A phenylalanine on a loop, just past a helix of the target, offers an aromatic ring to any binder that lies alongside. The target is a DUF222 domain-containing protein from Streptomyces, possibly just one domain of it, and the binder is a helical minibinder of 92 residues.

Target sequence: MTTQQADPVPVEQIEGETRAVDLVVAYVVGDVDRVAAARLQGGELARGYMLQQLDRMLSQAVMADHGFSFHTRAVMPPAGIAWLSTVPMAADVAAAVWALAGDGGEGPWKQMTQEDRATALAISTAARGIGTWGPDGLLDRLAAMRAVVSAA

Starting binder: NEFAKAIMKLMSKFLNFLKKLIEKEKGKSKYVAKLMEMFLELMVEIFEKLAEEMEEHEDDEEKMEEILEAFFFYMGRSKKFIFQLLDGDDDD

The two are predicted to dock like this:
Amino acid sequence: MTTQQADPVPVEQIEGETRAVDLVVAYVVGDVDRVAAARLQGGELARGYMLQQLDRMLSQAVMADHGFSFHTRAVMPPAGIAWLSTVPMAADVAAAVWALAGDGGEGPWKQMTQEDRATALAISTAARGIGTWGPDGLLDRLAAMRAVVSAA
Amino acid sequence: NEFAKAIMKLMSKFLNFLKKLIEKEKGKSKYVAKLMEMFLELMVEIFEKLAEEMEEHEDDEEKMEEILEAFFFYMGRSKKFIFQLLDGDDDD
């Protein structure tokens, strides 16, 4: 929040944060067209807000997952997301998703494009959230988040 | 158990701090306040789970140490989130 305002949030922030939620939802429901529609896009500011929101969502999913088990486990269920085996995934994205699963490795994060980073964050958030709350529970939480960020 | 009581007190203090912060932010940014409200709901859920674990494993020192480490882990991530929302342009 870098601008002085009573209620309104910059359009680029609303755009990016809403798209972040939509991307995670698309991976949860396994809708390839929705993944494509919610890919990282737009101007530099909107893309930055999207990446920031994805990072926030993953961090909260990690906290919730940790709160249940008290250990950071490498819980990478394919998340019941069998359709992911039919979608090409760059080796760097797969490695980053594995690193985000909690072993603490850095993986290729610094060398990845912004779009590949967004993909890794969204997949990791979906996987962690499904593991924590189940797909329906996660979708309910994502809908509530979308309502807040889209109506800003 | 004195460790469990101390952790419960810290959890309560953090939740009260967050509630007061939300009320303060309602007058400045409805958006920030709503995001913090969602975060508060998450933290309540996490702390309820943590409290259940402390009651079930009260006599298990190794488990209690794991719970304390988890609490510090949550506090670190909470601090980062709160600073990012309140400072906006100083989140490096």

The structures here are computed, and every effect on binding comes from calculation rather than experiment.

That ring is the target's Phe70, and the binder meets it and the neighbouring surface with its second and third helices. Each variant is compared with the working design, the best so far.

For A70S with G88L, predicted binding moves sharply downward. The binder's Ala70 rests against the target's Phe70, whereas serine only grazes that ring and His66. The new loop leucine scarcely reaches the target. A hydroxyl may suit the ring less than a methyl does, though either edit could be responsible.

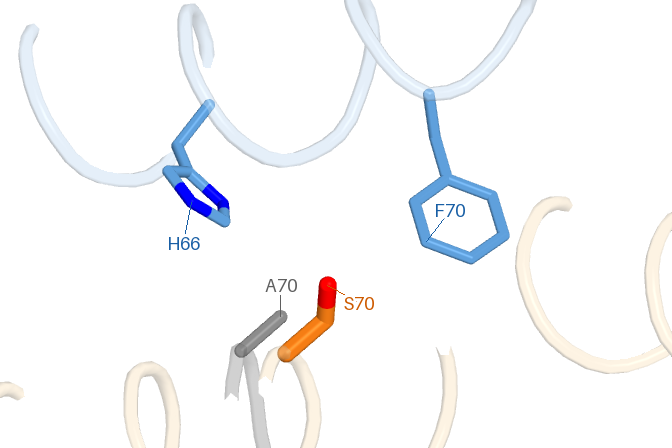
A70S beside the target's His66 and Phe70, with the old side chain gray, the new one orange and target residues blue. Here and below, any dashes link polar atoms that lie close in one sampled model; a bond that most other predictions lack is treated as absent in the text.

Applied to this binder, L42S with R77M is predicted to be highly detrimental. The binder's Leu42 lies against the target's Gln60, while its Arg77 hydrogen-bonds to Ser59 and leans on Val62 and Met63. Serine offers less nonpolar surface and methionine lacks arginine's hydrogen-bond donors, but no reliable complex emerges to show which matters.

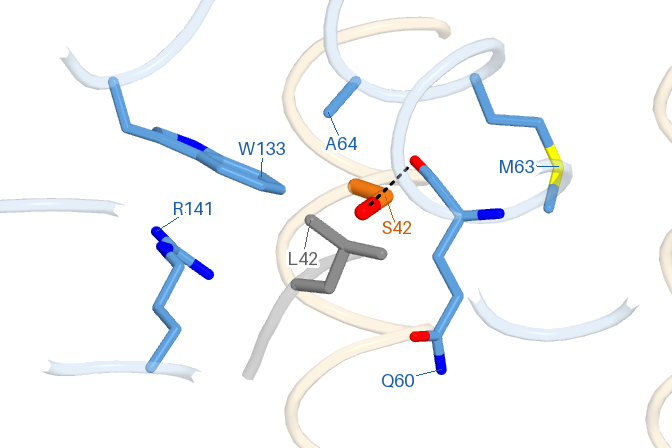
L42S near the target's Gln60, Met63, Ala64 and Trp133.

When K63E and Y74V are introduced, predicted binding improves. The binder's Tyr74 hydrogen-bonds to the target's His66 and the backbone of Gly67; valine gives up those bonds and settles against Met63. The new glutamate brushes the target's Phe70. Elsewhere, the binder's Tyr31 gains packing on Glu17 and its Phe81 on Gln60, while its Leu35 loosens from Val148. A compact nonpolar side chain may let the helix seat better, although the edits share the credit. Both enter the working design.

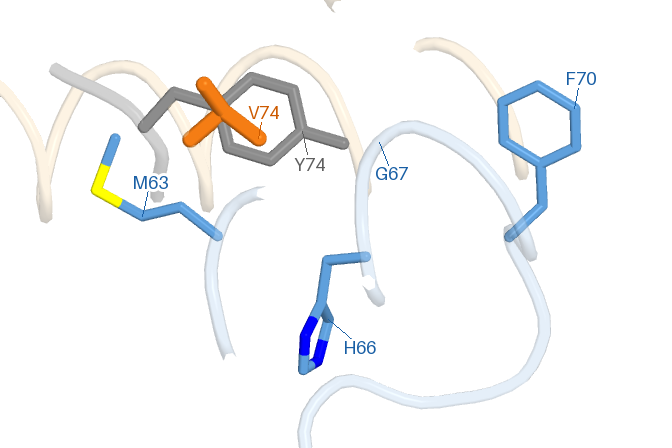
Y74V with the target's Met63, His66, Gly67 and Phe70.

With L42F and F73N, the predicted direction is steeply downward. In the working design, Leu42 touches the target's Gln60 and Trp133, and Phe73 covers its Val62 and His66. A small polar asparagine could leave that second patch bare, but the variant has no dependable placement and the edits cannot be separated.

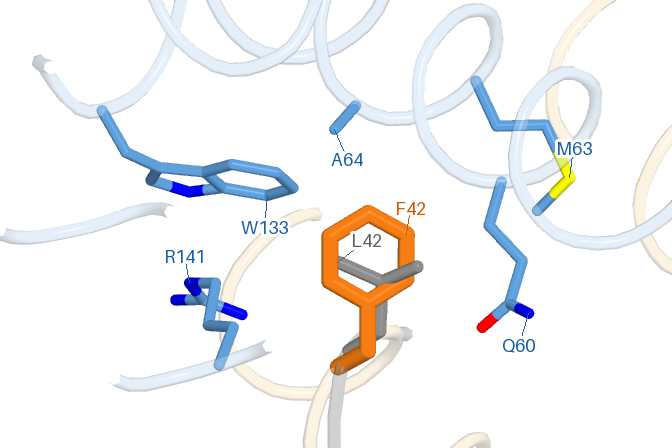
L42F, laid onto the earlier design's pose, near the target's Gln60, Met63 and Trp133.

G27S with R77S is predicted to be about neutral. Binder position 27 makes no lasting contact either way, and serine at 77 touches the target's Met63, as arginine does in the working design. The long, charged side chain therefore seems dispensable here. Neither edit is kept.

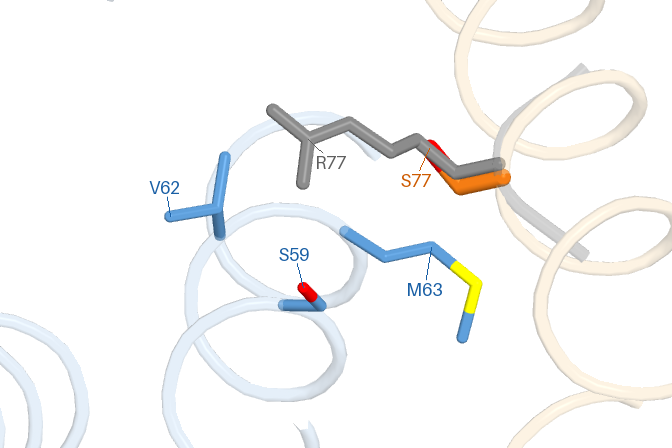
R77S beside the target's Ser59, Val62 and Met63.

Introducing E45K and F73K greatly weakens modelled binding. The binder's Glu45 forms a salt bridge with the target's Arg141; lysine still touches Phe68 but loses the bridge and brings a like charge. Lysine at binder position 73 keeps the target's His66 and lets go of Val62. Charge mismatch and lost nonpolar cover are both plausible costs.

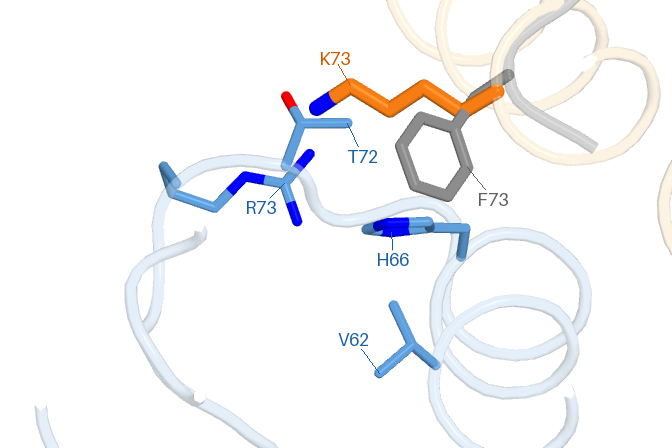
F73K near the target's Val62, His66 and Arg73.

For L42M, L50W, A70R and F73W together, predicted binding falls a long way. The methionine trades the target's Trp133 for Met63. Tryptophan at binder position 50 leaves the target's Phe70 and hydrogen-bonds to the backbone of Gly67, the arginine bonds to the backbone of His66 and Ser69, and tryptophan at 73 retains Val62 and His66. The added bulk may shift the helices, since the binder's Phe39 loses Gln60. Extra hydrogen bonds do not guarantee a better design.

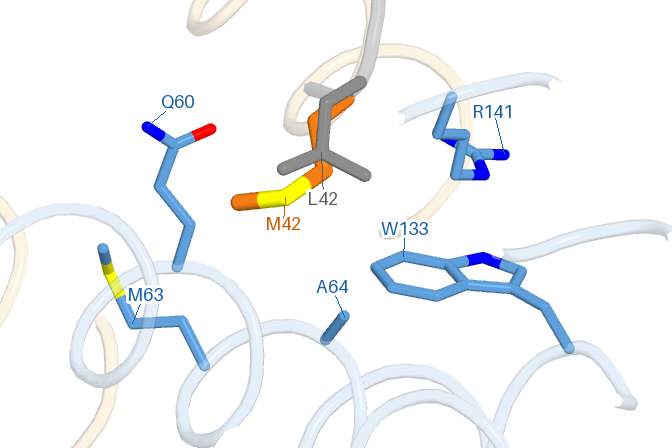
L42M among the target's Gln60, Met63, Ala64 and Trp133.

The combination of K28R, L42Y, E45V and R77K is predicted to be very harmful. The binder's Lys28 hardly meets the target, and lysine at 77 conserves the charge. Valine, however, cannot pair with the target's Arg141, and tyrosine brings a hydroxyl to the spot beside Trp133. With no trustworthy model of the complex, these remain suspects only.

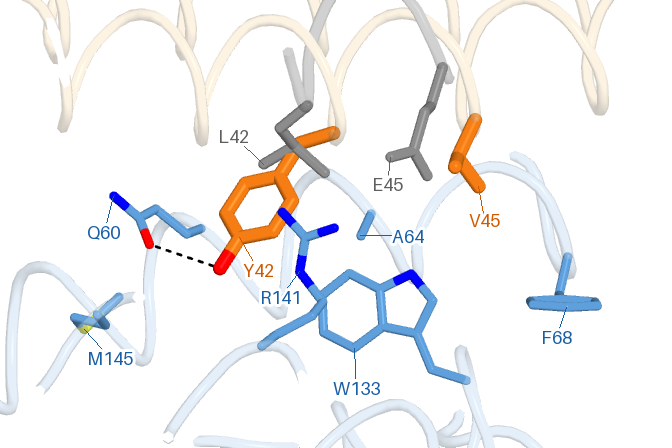
L42Y and E45V near the target's Gln60, Phe68, Trp133 and Arg141.

When L42V and F81A go in, predicted binding weakens. Valine loses the target's Gln60 and Trp133 and only skims Met63 and Ala64. The binder's Phe81 lies across the target's Arg56 and Gln60, which alanine is too short to cover. Hydrogen bonds gained from the binder's Gln84 to Asp55 and Ser59 apparently do not repay the lost packing.

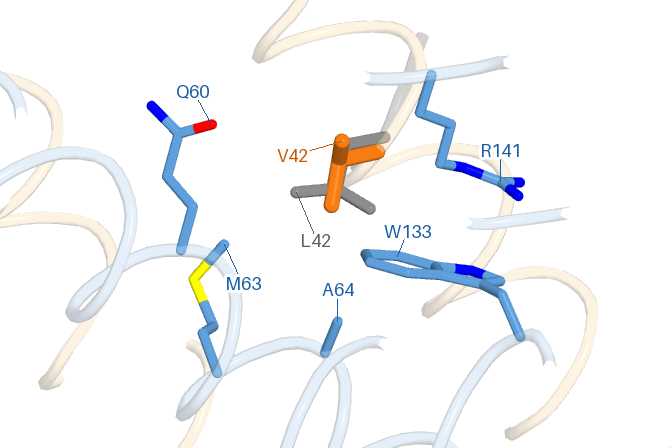
L42V facing the target's Gln60, Met63, Ala64 and Trp133.

For I67M with L85A, the computed direction is downward. Methionine keeps isoleucine's contact with the target's Phe70, and alanine drops a faint contact with Arg56. These modest changes explain little, though the binder's Tyr31 also loses packing on Glu17, and its Phe39 and Phe81 on Gln60, suggesting a wider shift.

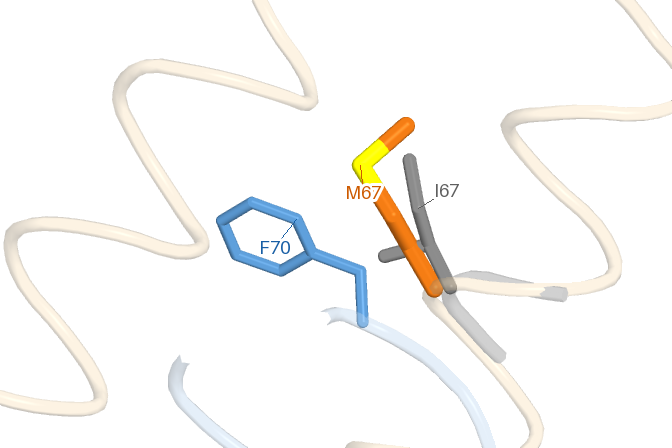
I67M beside the target's Phe70.

Applied to the working design, L35V with F81T is expected to be strongly detrimental. The binder's Leu35 is only lightly engaged, and valine just grazes the target's Val148. Threonine gives up phenylalanine's packing on Arg56 and Gln60, perhaps because it is both short and polar. The binder's Tyr31 also loosens from Glu17.

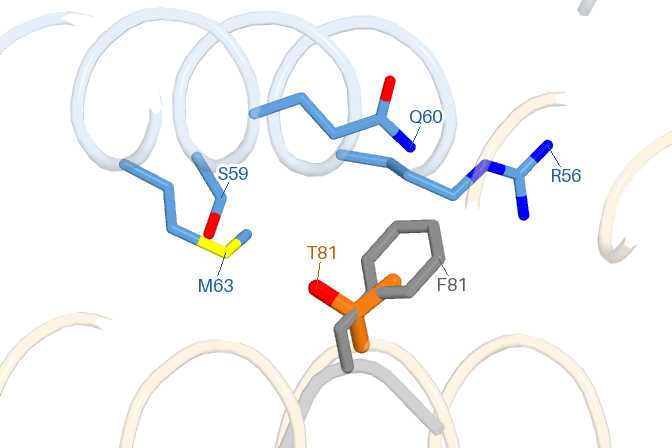
F81T near the target's Arg56, Ser59 and Gln60.

Once K28E, M38F, E45K and R77I are introduced, predicted binding is much weaker, with no convincing placement. The binder's Met38 fits against the target's Ala144, Met145 and Val148, where a rigid ring may sit less easily. Lysine at 45 again reverses the charge facing Arg141, though no single edit can be blamed.

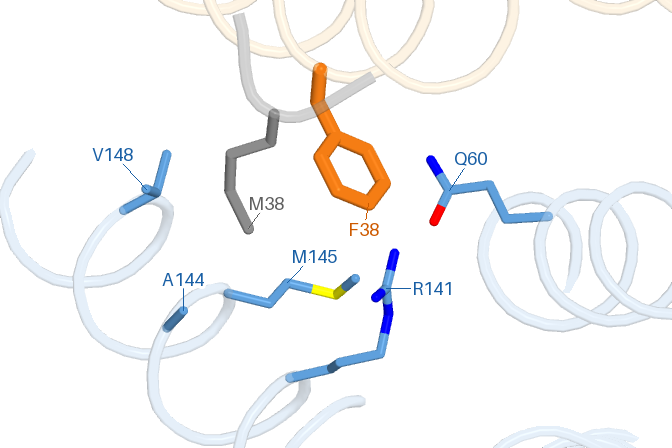
M38F near the target's Ala144, Met145 and Val148.

With I46A and F73L, modelled binding heads sharply downward. The binder's Ile46 spans the target's Met63, Ala64 and Phe68, while alanine merely brushes Met63. Leucine at 73 loses His66 and hardly touches Val62. Shrinking both side chains probably hollows out the interface, and a new salt bridge from the binder's Lys80 to Asp55 does not rescue it.

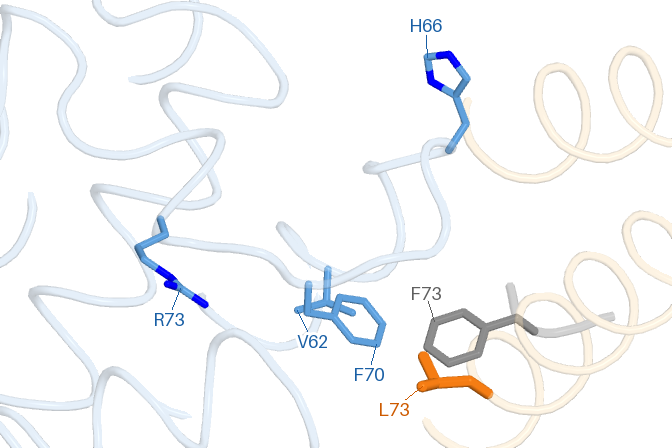
F73L near the target's Val62, His66 and Phe70.

Together, K28R, I46A, V74A and L85H are predicted to be severely detrimental, and the complex cannot be modelled with confidence. The binder's Lys28 and Leu85 are marginal contacts, but its Ile46 and Val74 both press on the target's Met63. Cutting both to alanine plausibly strips that methionine of nonpolar partners.

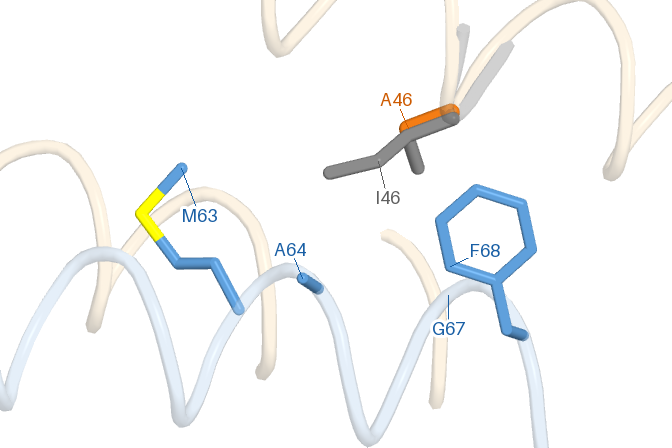
I46A, laid onto the earlier design's pose, near the target's Met63, Ala64 and Phe68.

When L35N and F73L are introduced, computed binding is weakened. Asparagine puts a polar group lightly against the target's nonpolar Val148 and Val149. This time leucine holds His66 but loses Val62, again suggesting that it covers less than phenylalanine.

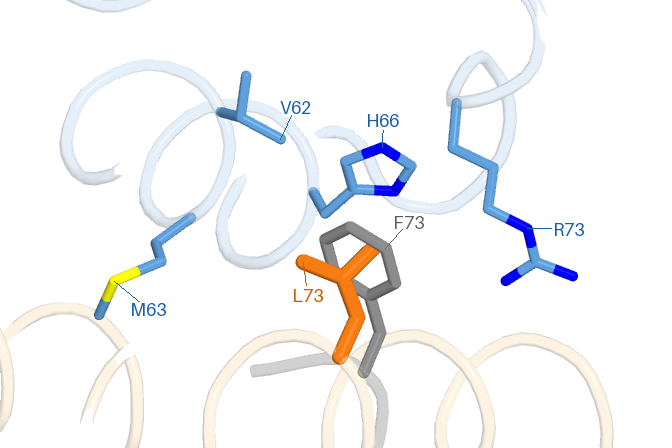
F73L with the target's Val62, Met63 and His66.

For G27K, Y31R, L42F and F81V, the predicted direction is upward. Arginine at 31 turns tyrosine's hydrogen bond with the target's Glu17 into a salt bridge and also bonds to the backbone of Val149. Phenylalanine at 42 keeps Gln60 and Trp133 and adds Met63 and Ala64. Valine retains Arg56, the new lysine brushes Gln4 and Gln5, and the binder's Lys80 pairs with Asp55. Charge pairing and fuller packing are likely contributors, though neither is isolated. The earlier loss with L42F now points toward its partner, F73N. All four edits join the working design.

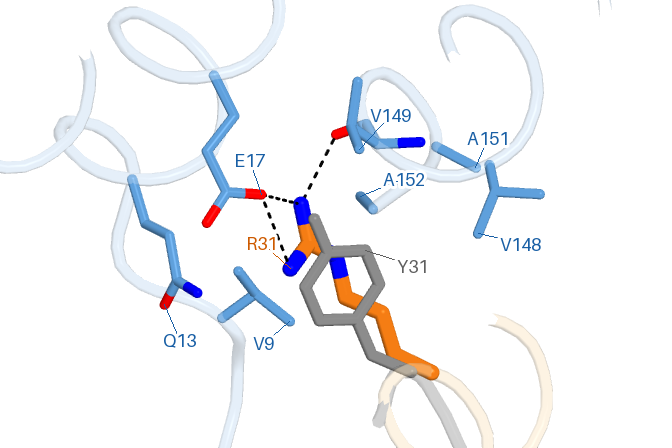
Y31R with the target's Val9, Glu17 and Val149.

Applied to this new working design, K27M, F39W, F42Y and F73A are predicted to be highly damaging, leaving no reliable complex. The binder's Lys27 is peripheral, but its Phe39 and Phe42 both lie on the target's Gln60 and Met63, where extra bulk or a hydroxyl may not fit. Alanine would also uncover the target's Val62 and His66.

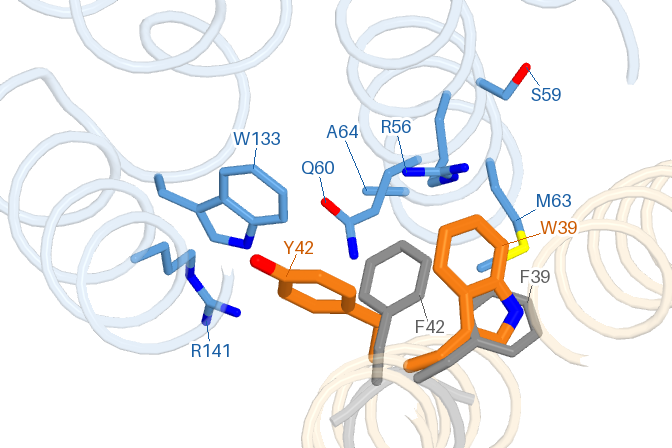
F42Y and F39W near the target's Gln60, Met63 and Trp133.

Introducing S12K and M38F weakens predicted binding. Binder position 12 stays clear of the target. Phenylalanine keeps the target's Ala144 and Met145 but loses Val148, as does the binder's Lys34, suggesting that flexible methionine follows this surface better.

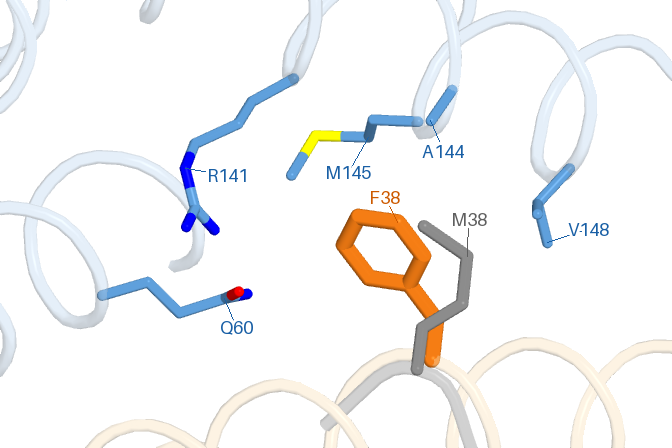
M38F against the target's Ala144, Met145 and Val148.

The best design carries G27K, Y31R, L42F, K63E, Y74V and F81V. It is predicted to bind far better than the start, with a confidently modelled interface.

Final binder: NEFAKAIMKLMSKFLNFLKKLIEKEKKKSKRVAKLMEMFLEFMVEIFEKLAEEMEEHEDDEEEMEEILEAFFFVMGRSKKVIFQLLDGDDDD

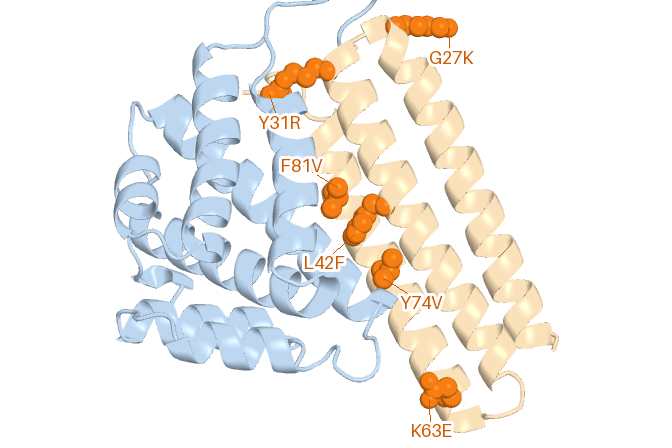
The final complex, with the target pale blue, the binder pale orange and side chains that differ from the start as orange spheres.

The predictions favor nonpolar cover around the target's Met63, supplied by the binder's Phe39, Phe42, Met43, Ile46 and Val74. They also favor phenylalanine at binder position 73, over the target's Val62 and His66; every variant replacing it fares worse, though always alongside other edits. Flexible Met38 suits the target's Ala144, Met145 and Val148, and the binder's Ile67 and Ala70 give the target's Phe70 nonpolar neighbours.

Around this core, the models favor complementary charges: the binder's Arg31, Glu45, Glu69 and Lys80 opposite the target's Glu17, Arg141, Arg73 and Asp55, respectively. Binder position 77 tolerates serine, and valine can serve at 81. The predictions argue against shrinking the binder's side chains at 42, 46 or 73, placing tyrosine at 42 or phenylalanine at 38, removing the negative charge at 45, and adding hydrogen bonds at the expense of packing.